User: The target is an EthD domain-containing protein from bacteria.

Target sequence: MTDHQGLLLFMADIDAKREDEFNRWYEEEHVPERLAIPGFLRACRYKAVVGAPRYLALYEVVSPDVFSSAEYLRYLKGPGETAGTKSILTSTTNVTRNIYMKISERRA

Starting nanobody, numbered sequentially: DVQLQASGGGSVQAGGSLRLSCVASQNILINFIMGWYRQVPGSQRERVALISLGAADYAGSVEGRFTISRDNAKNSIYLQMNNLKPEDSAVYYCRADNGRYYWGQGTQVTVSS

Predicted complex (target, then binder):
Amino acid sequence: MTDHQGLLLFMADIDAKREDEFNRWYEEEHVPERLAIPGFLRACRYKAVVGAPRYLALYEVVSPDVFSSAEYLRYLKGPGETAGTKSILTSTTNVTRNIYMKISERRA
Amino acid sequence: DVQLQASGGGSVQAGGSLRLSCVASQNILINFIMGWYRQVPGSQRERVALISLGAADYAGSVEGRFTISRDNAKNSIYLQMNNLKPEDSAVYYCRADNGRYYWGQGTQVTVSS
């Protein structure tokens, strides 16, 4: 049983023709849906200035165990399975999804 | 990319059992949420069950009758379907999800009265 915070990293590319749709879906639908899940603390999105893939999302959670919980799966089954999500998540490429445990933290 | 092959469909009488299998072309272990969906003609695909590394979740209509499981060494998931009803007749699809959805080909399940 871990008592350390977790992090979900998601990186992807999206076809240029769908980029506006992808960003709108992410901000208006996907991030709010994820933050409503018990144990999700914070979400940040980034667009690459250098490197690839072009988009990065980070989700801080109370524990990495959140992602293996029945509660998480139940949210994906309901609020997280919209027509928009189905469309977007069949169009992403160069996808990376990793789950990390926070092992240290320092502040400036 | 991930390719998925579903199998194990067939015809059974109501009250019978079937076991579906889905084999992935590559490692689907830690970072994928796997699932089974079903579809009758003219309807949208309906979520039946999801499985992560540590938990499973089921549609209410199948809870207690169906069991999803995974075998990470074989890159496979399964759906054990017991006490089948005519309403369970559909094409069943497996899906892999690592932040992108990958779909398998369907396998037909037909339950007769």
């Amino acid at each position: 049983m871990t008592d350390h915070q977790g992090l979900l990293l998601f990186m992807a590319d999206i076809d240029a023709k769908r980029e506006d749709e992808f960003n709108r879906w992410y901000e208006e639908e996907h991030v709010p849906e994820r933050l409503a899940i018990p144990g999700f603390l914070r979400a940040c999105r980034y667009k690459a200035v250098v490197g690839a893939p072009r988009y990065l999302a980070l989700y801080e959670v109370v524990s990495p165990d959140v992602f293996s919980s029945a509660e998480y799966l139940r949210y994906l089954k309901g609020p997280g399975e919209t027509a928009g999500t189905k469309s977007i998540l069949t169009s992403t490429t160069n996808v990376t999804r990793n789950i990390y445990m926070k092992i240290s933290e320092r502040r400036a | 990319d991930v390719q998925l092959q579903a199998s194990g469909g067939g015809s059974v009488q109501a009250g019978g059992s079937l076991r579906l299998s889905c084999v992935a072309s590559q490692n689907i272990l830690i970072n994928f949420i796997m699932g089974w969906y079903r579809q009758v003609p003219g309807s949208q695909r309906e979520r039946v069950a999801l499985i992560s590394l540590g938990a499973a979740d089921y549609a209410g209509s199948v809870e207690g009758r169906f069991t999803i499981s995974r075998d990470n060494a074989k890159n496979s998931i399964y759906l054990q379907m017991n006490n089948l009803k005519p309403e369970d007749s559909a094409v069943y699809y497996c899906r892999a999800d690592n932040g992108r959805y990958y779909w398998g080909q369907g396998t037909q399940v037909t339950v007769s009265s």

Expert: However plausible they look, all the structures and binding effects here are computed, not measured.

User: The binder's Ser52, in CDR2, rests against target Leu73. If we make Ser52Asn, do we lose predicted affinity?

Expert: No, we gain it, and this design becomes the parent. Asn52 keeps Leu73 and hydrogen bonds to the target's Phe67 backbone, while binder Leu53 settles against Phe67 and Ser68. The longer amide probably reaches a partner that serine cannot.

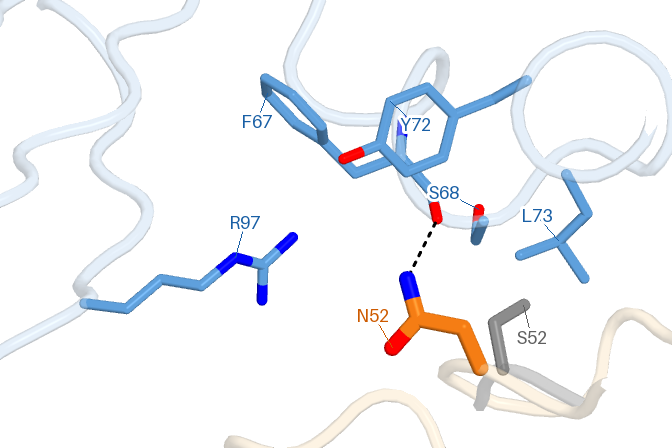
Ser52Asn near target Phe67 and Leu73, with the old side chain gray, the new one orange and target residues blue. Dashes in these pictures mark polar contacts in a single prediction; the text goes by what most predictions agree on, which may be fewer bonds.

User: Binder Asp57 forms salt bridges with target Arg74 and Lys77, and binder Arg100, in CDR3, hydrogen bonds to the target's Thr92 backbone. Would Asn52Trp, Asp57Glu and Arg100Lys together change binding?

Expert: Yes, it is predicted to be far weaker, with no reliable binding arrangement. Tryptophan may be too bulky, but the three effects cannot be separated.

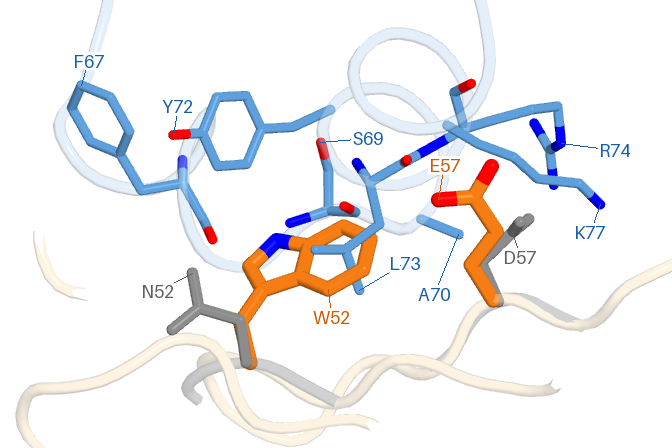
Asn52Trp and Asp57Glu overlaid on the parent's pose, near target Phe67, Leu73, Arg74 and Lys77.

User: Binder Asn31, in CDR1, grazes target Arg97, and the backbone of binder Gly99 hydrogen bonds to target Thr92. Rate Asn31Trp, Asn52Tyr and Gly99Arg together: helps, hurts or neutral?

Expert: Hurts badly, in the prediction, leaving the binder's placement uncertain. All three add bulk and Asn52 is lost again, so no single cause stands out.

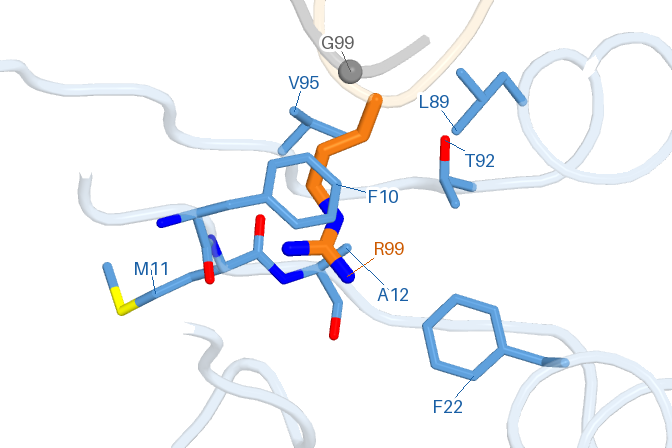
Gly99Arg overlaid on the parent's pose, near target Phe10, Leu89 and Thr92.

User: Is binding enhanced by Asn31Thr alone, at that light contact with target Arg97?

Expert: No, predicted binding is essentially unaltered. Threonine also just brushes Arg97, so either small polar residue seems adequate. The parent keeps Asn31.

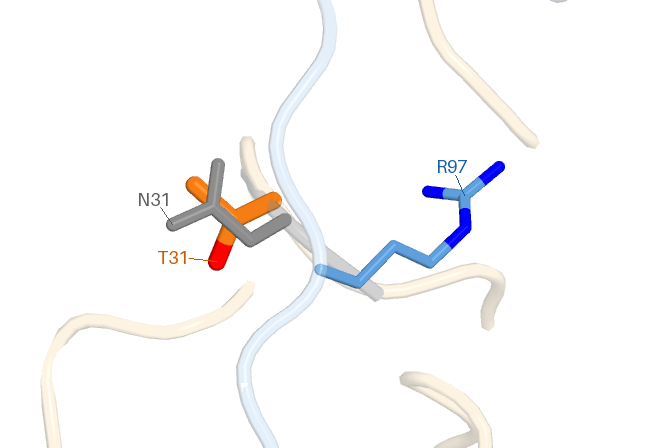
Asn31Thr beside target Arg97.

User: Binder Tyr101, in CDR3, hydrogen bonds to target Glu81, lies against Glu81, Lys86 and Leu89, and pairs backbones with Leu89. Summarise the consequence of Tyr101His.

Expert: Greatly reduced predicted binding, with no dependable structure for the complex. The smaller, more polar ring probably covers the surface around Leu89 poorly.

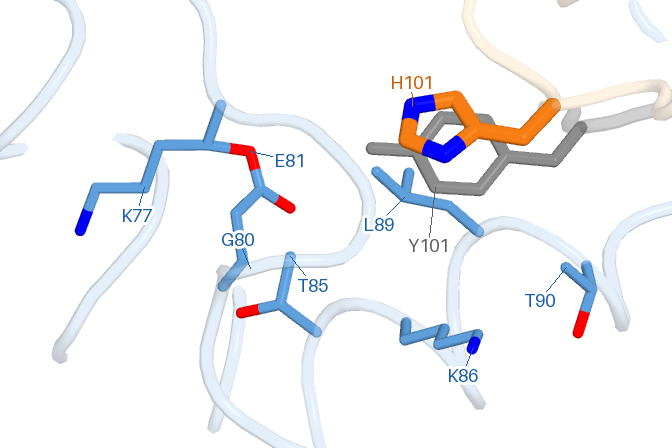
Tyr101His near target Glu81, Lys86 and Leu89.

User: Binder Ala56, in CDR2, skims target Ala70 and Leu73. If we make Ala56Thr, do we lose affinity?

Expert: No, predicted affinity is kept, though the parent stays as it is. Threonine touches the same residues just as lightly, suggesting a peripheral position with room to spare.

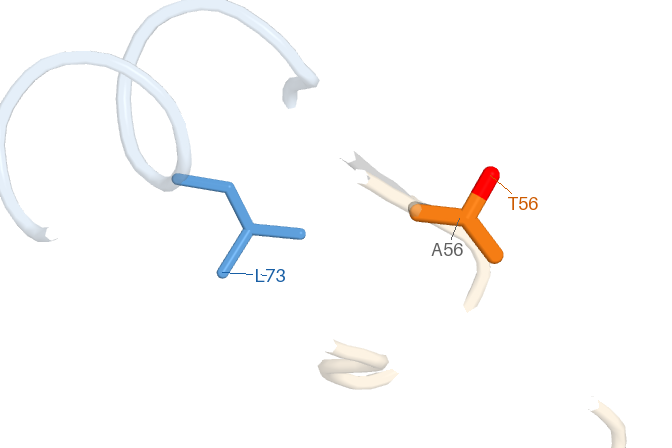
Ala56Thr beside target Leu73.

User: Would Arg100Tyr, replacing the binder residue that bonds to the target's Thr92 backbone, make any difference?

Expert: Yes, modelled binding is much weaker, and no convincing complex emerges. A rigid ring probably cannot reproduce the reach and hydrogen bonding of arginine.

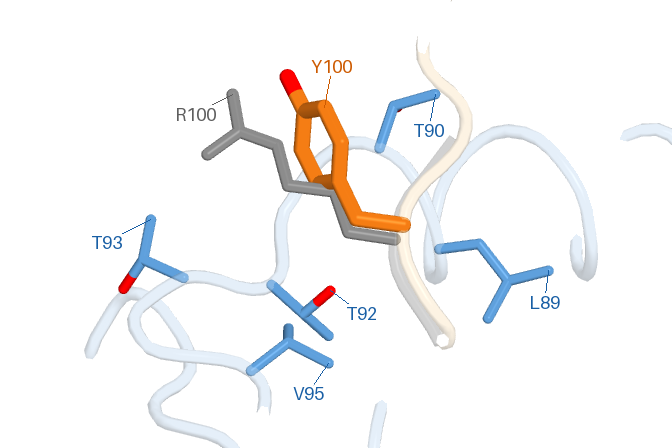
Arg100Tyr near target Thr90, Thr92 and Val95.

User: Rate Tyr101Phe, which removes the binder's hydroxyl beside target Glu81.

Expert: Neutral, as predicted, so the parent keeps tyrosine. Phenylalanine loses Glu81, but lies against target Thr85, Lys86 and Leu89 and preserves the backbone pairing. Taken with the histidine design, this suggests that the hydrophobic ring matters more than the hydroxyl.

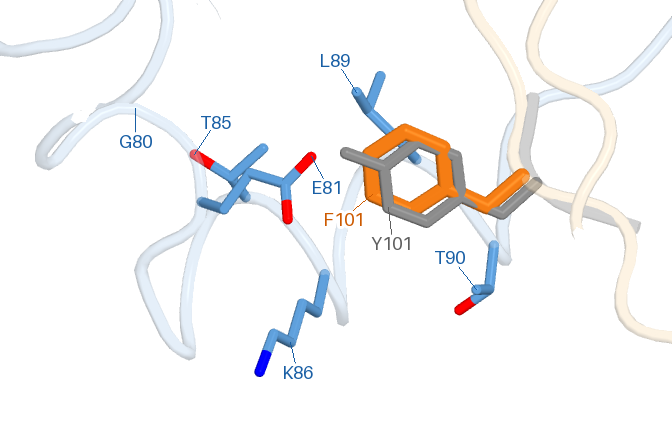
Tyr101Phe near target Glu81, Thr85, Lys86 and Leu89.

User: Binder Met34, in CDR1, makes no lasting target contact, Ala56 is peripheral, and Gly99 offers only its backbone to target Thr92. Is binding enhanced by Met34Leu, Ala56Thr and Gly99His together?

Expert: Yes, predicted binding is enhanced, and all three enter the parent. His99 keeps the Thr92 bond, nestles among target Phe10, Tyr26, His30 and Leu89, and hydrogen bonds to Tyr26. Binder Arg100 also gains contact with target Thr90 and Val95, while Leu34 and Thr56 touch little or nothing. Filling an aromatic pocket with a polar ring is a plausible explanation, but Gly99His is not tested alone.

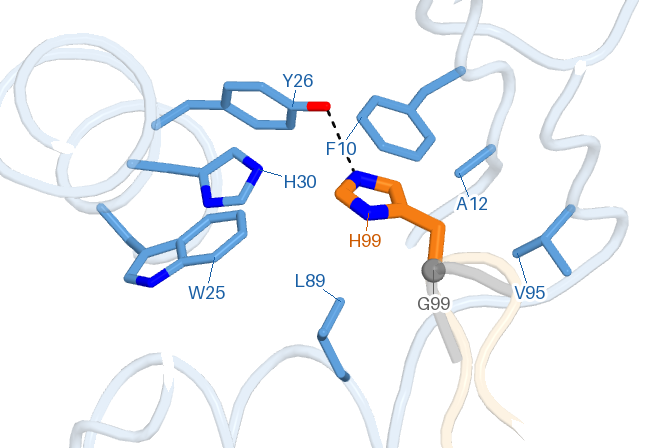
Gly99His among target Phe10, Tyr26, His30 and Leu89.

User: Binder Asn52 still bonds to the target's Phe67 backbone. Summarise the consequence of Asn52Met.

Expert: Sharply reduced predicted binding, without a trustworthy pose. Methionine is longer and lacks the amide, so the site seems to prefer something compact and polar.

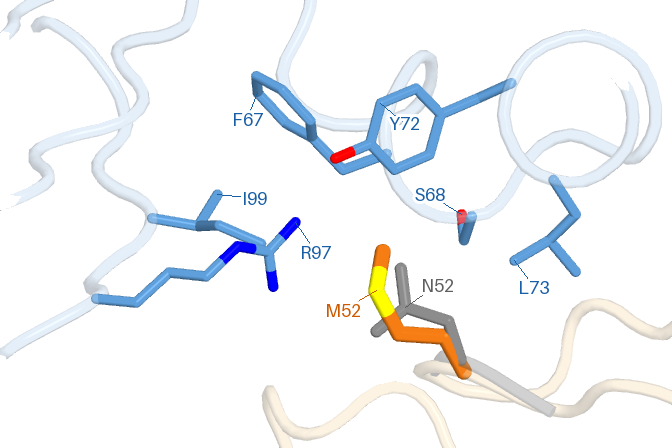
Asn52Met near target Phe67, Tyr72 and Leu73.

User: Binder Tyr58 grazes target Lys77, binder Arg95 forms a salt bridge with target Glu81, and binder Arg100 meets target Thr90, Thr92 and Val95. If we make Tyr58Leu, Arg95Lys and Arg100Leu, do we lose affinity?

Expert: Yes, predicted affinity falls steeply, and the binder finds no clear placement. Leucine cannot make arginine's side-chain hydrogen bonds, although the other mutations may share the blame.

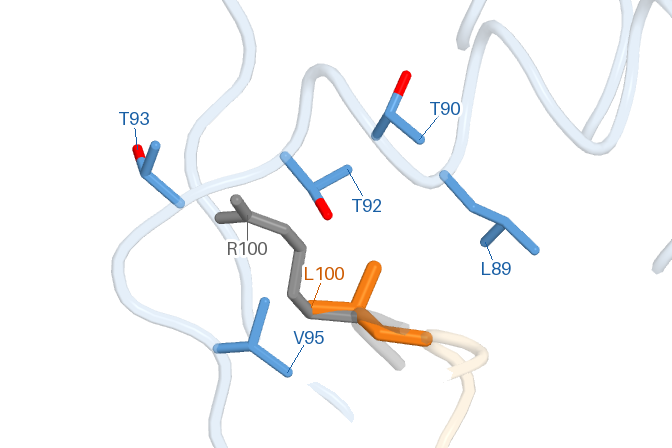
Arg100Leu near target Thr90, Thr92 and Val95.

User: Binder Ile30, in CDR1, has no persistent target contact. Would Ile30Ser change binding?

Expert: No, predicted binding is essentially the same, and the parent is unchanged. Serine also stays clear of the target, which probably explains the tolerance.

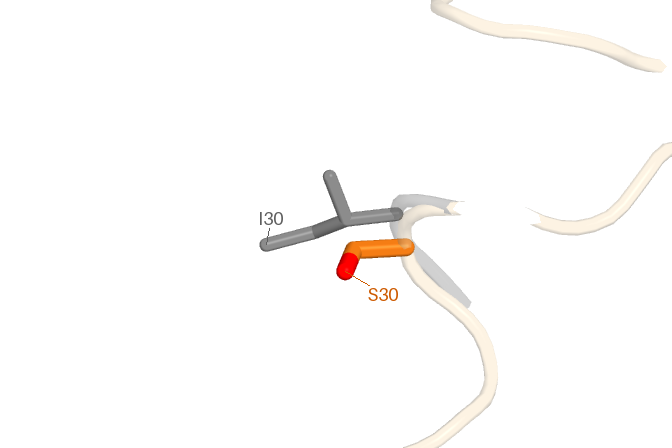
Ile30Ser, with no target residue close enough to draw.

User: Rate Asn52Asp, which puts a charge where the binder bonds to the target's Phe67 backbone.

Expert: Neutral, by prediction, so Asn52 stays. Aspartate gives up that bond and forms a salt bridge with target Arg97. One polar interaction apparently compensates for the other, at about the same side-chain size.

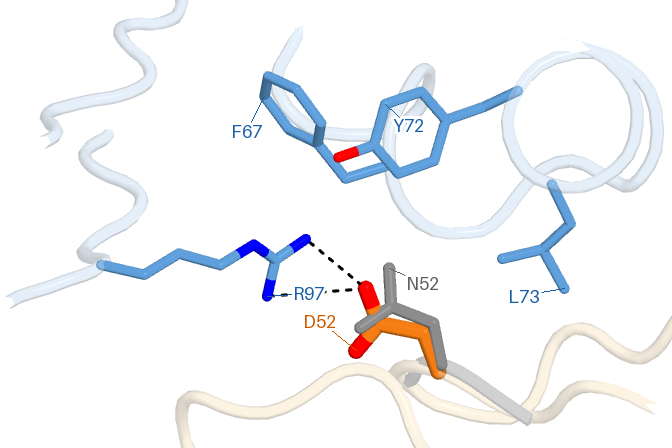
Asn52Asp near target Phe67 and Arg97.

User: Binder Leu29, in CDR1, makes no consistent contact with the target. Is binding enhanced by Leu29Asn?

Expert: Yes, predicted binding is enhanced, and this becomes the parent. Asn29 makes no steady contact either. Elsewhere, binder Gln44 meets target Thr82 and binder Arg47 bonds to the backbone of target Leu73 and Leu76, while binder His99 loses target His30. The effect may be indirect, since local contacts do not explain it.

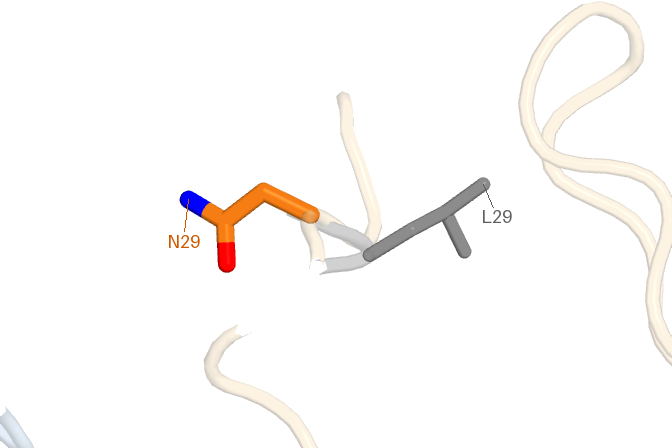
Leu29Asn, with no target residue near enough to show.

User: Binder Asp97, in CDR3, only brushes target Arg97. Summarise the consequence of Asp97Asn.

Expert: Strongly reduced predicted binding, with no well-defined complex. So faint a contact hardly accounts for that. The negative charge may support the loop's shape or attract the arginine from a distance.

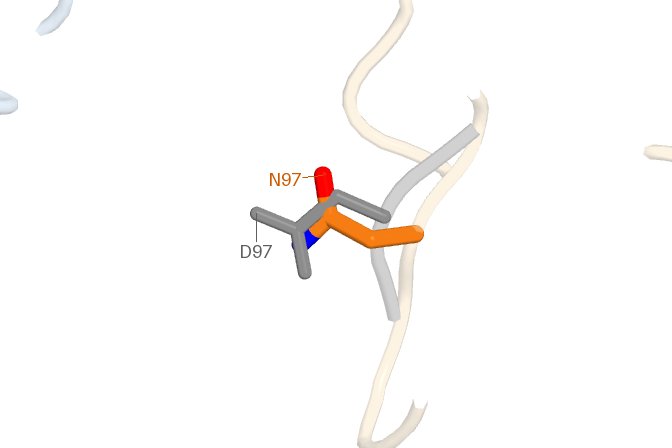
Asp97Asn overlaid on the parent's pose, with no target residue close enough to draw.

User: In this parent, binder Arg95 only lightly touches target Glu81. If we make Arg95Lys alone, do we lose affinity?

Expert: Yes, predicted affinity falls, and Arg95 stays. Lysine also grazes Glu81, but binder Gln44, Arg47 and Leu53 lose contacts with target Thr82, Leu73 and Ser68 respectively, despite some gains elsewhere. Charge alone seems insufficient, and arginine's broader tip may help position the interface.

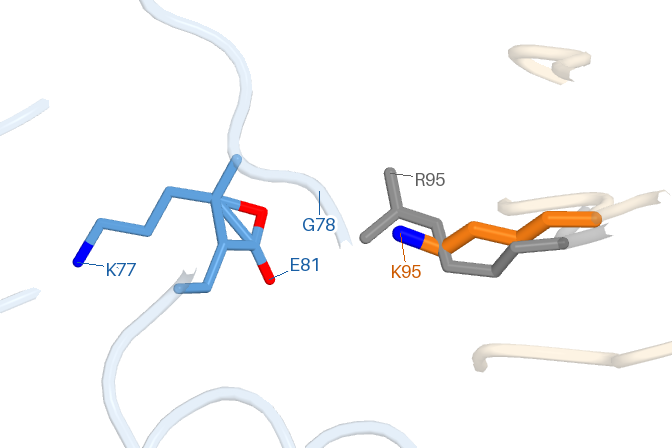
Arg95Lys near target Lys77 and Glu81.

User: Binder Leu50, in CDR2, rests on target Leu73, binder Arg100 meets target Thr92 and Val95, and binder Tyr101 covers target Ser87 and Leu89. Would Leu50Phe, Arg100Leu and Tyr101Leu together change binding?

Expert: Yes, it is expected to be far weaker, with no credible pose. Losing both the arginine and the aromatic ring fits earlier declines, but no mutation is isolated here.

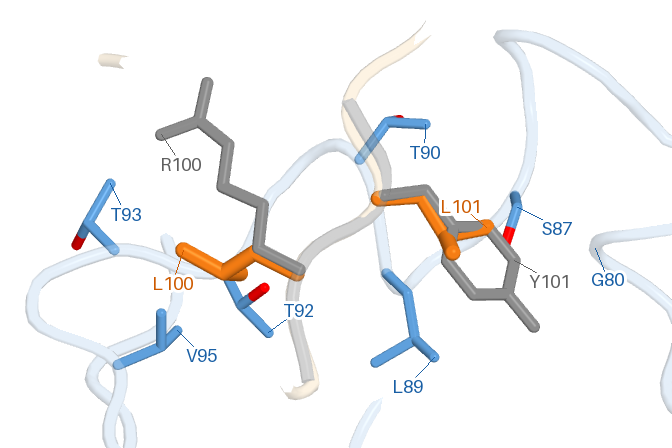
Tyr101Leu and Arg100Leu overlaid on the parent's pose, near target Ser87, Leu89, Thr92 and Val95.

User: Which design is best overall?

Expert: The one carrying Leu29Asn, Met34Leu, Ser52Asn, Ala56Thr and Gly99His. It is predicted to bind far better than the start, with moderate confidence in its interface.

Its sequence: DVQLQASGGGSVQAGGSLRLSCVASQNININFILGWYRQVPGSQRERVALINLGATDYAGSVEGRFTISRDNAKNSIYLQMNNLKPEDSAVYYCRADNHRYYWGQGTQVTVSS

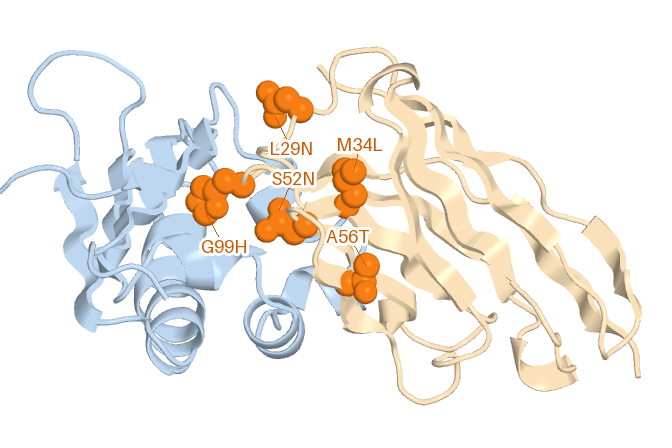
The final complex, with the target pale blue, the binder pale orange and side chains that differ from the start as orange spheres.

User: What does this target want from a binder?

Expert: The predictions favor a CDR3 that hydrogen bonds along target Leu89 and Thr92. That means arginine at binder position 100 and a hydrophobic aromatic ring, tyrosine or phenylalanine, at 101. His99 appears to suit the pocket by target Phe10 and Tyr26, though its evidence comes from a combined design. Binder Arg95 and Asp97 are worth keeping despite their faint contacts.

In CDR2, they favor a compact polar residue at 52, either asparagine for the target's Phe67 backbone or aspartate for its Arg97. Around it, binder Leu50 and Leu53 cover target Leu73 and Phe67, and binder Asp57 pairs with target Arg74. The framework adds Arg47, which forms a salt bridge with target Glu81, although these surrounding residues are not tested individually.

Binder positions 30, 31 and 56 tolerate the small polar substitutions tried, and asparagine is favored over leucine at 29 for unclear reasons. The predictions argue against long or bulky residues at 52, replacing Arg100, histidine at 101, and even the conservative Arg95Lys and Asp97Asn.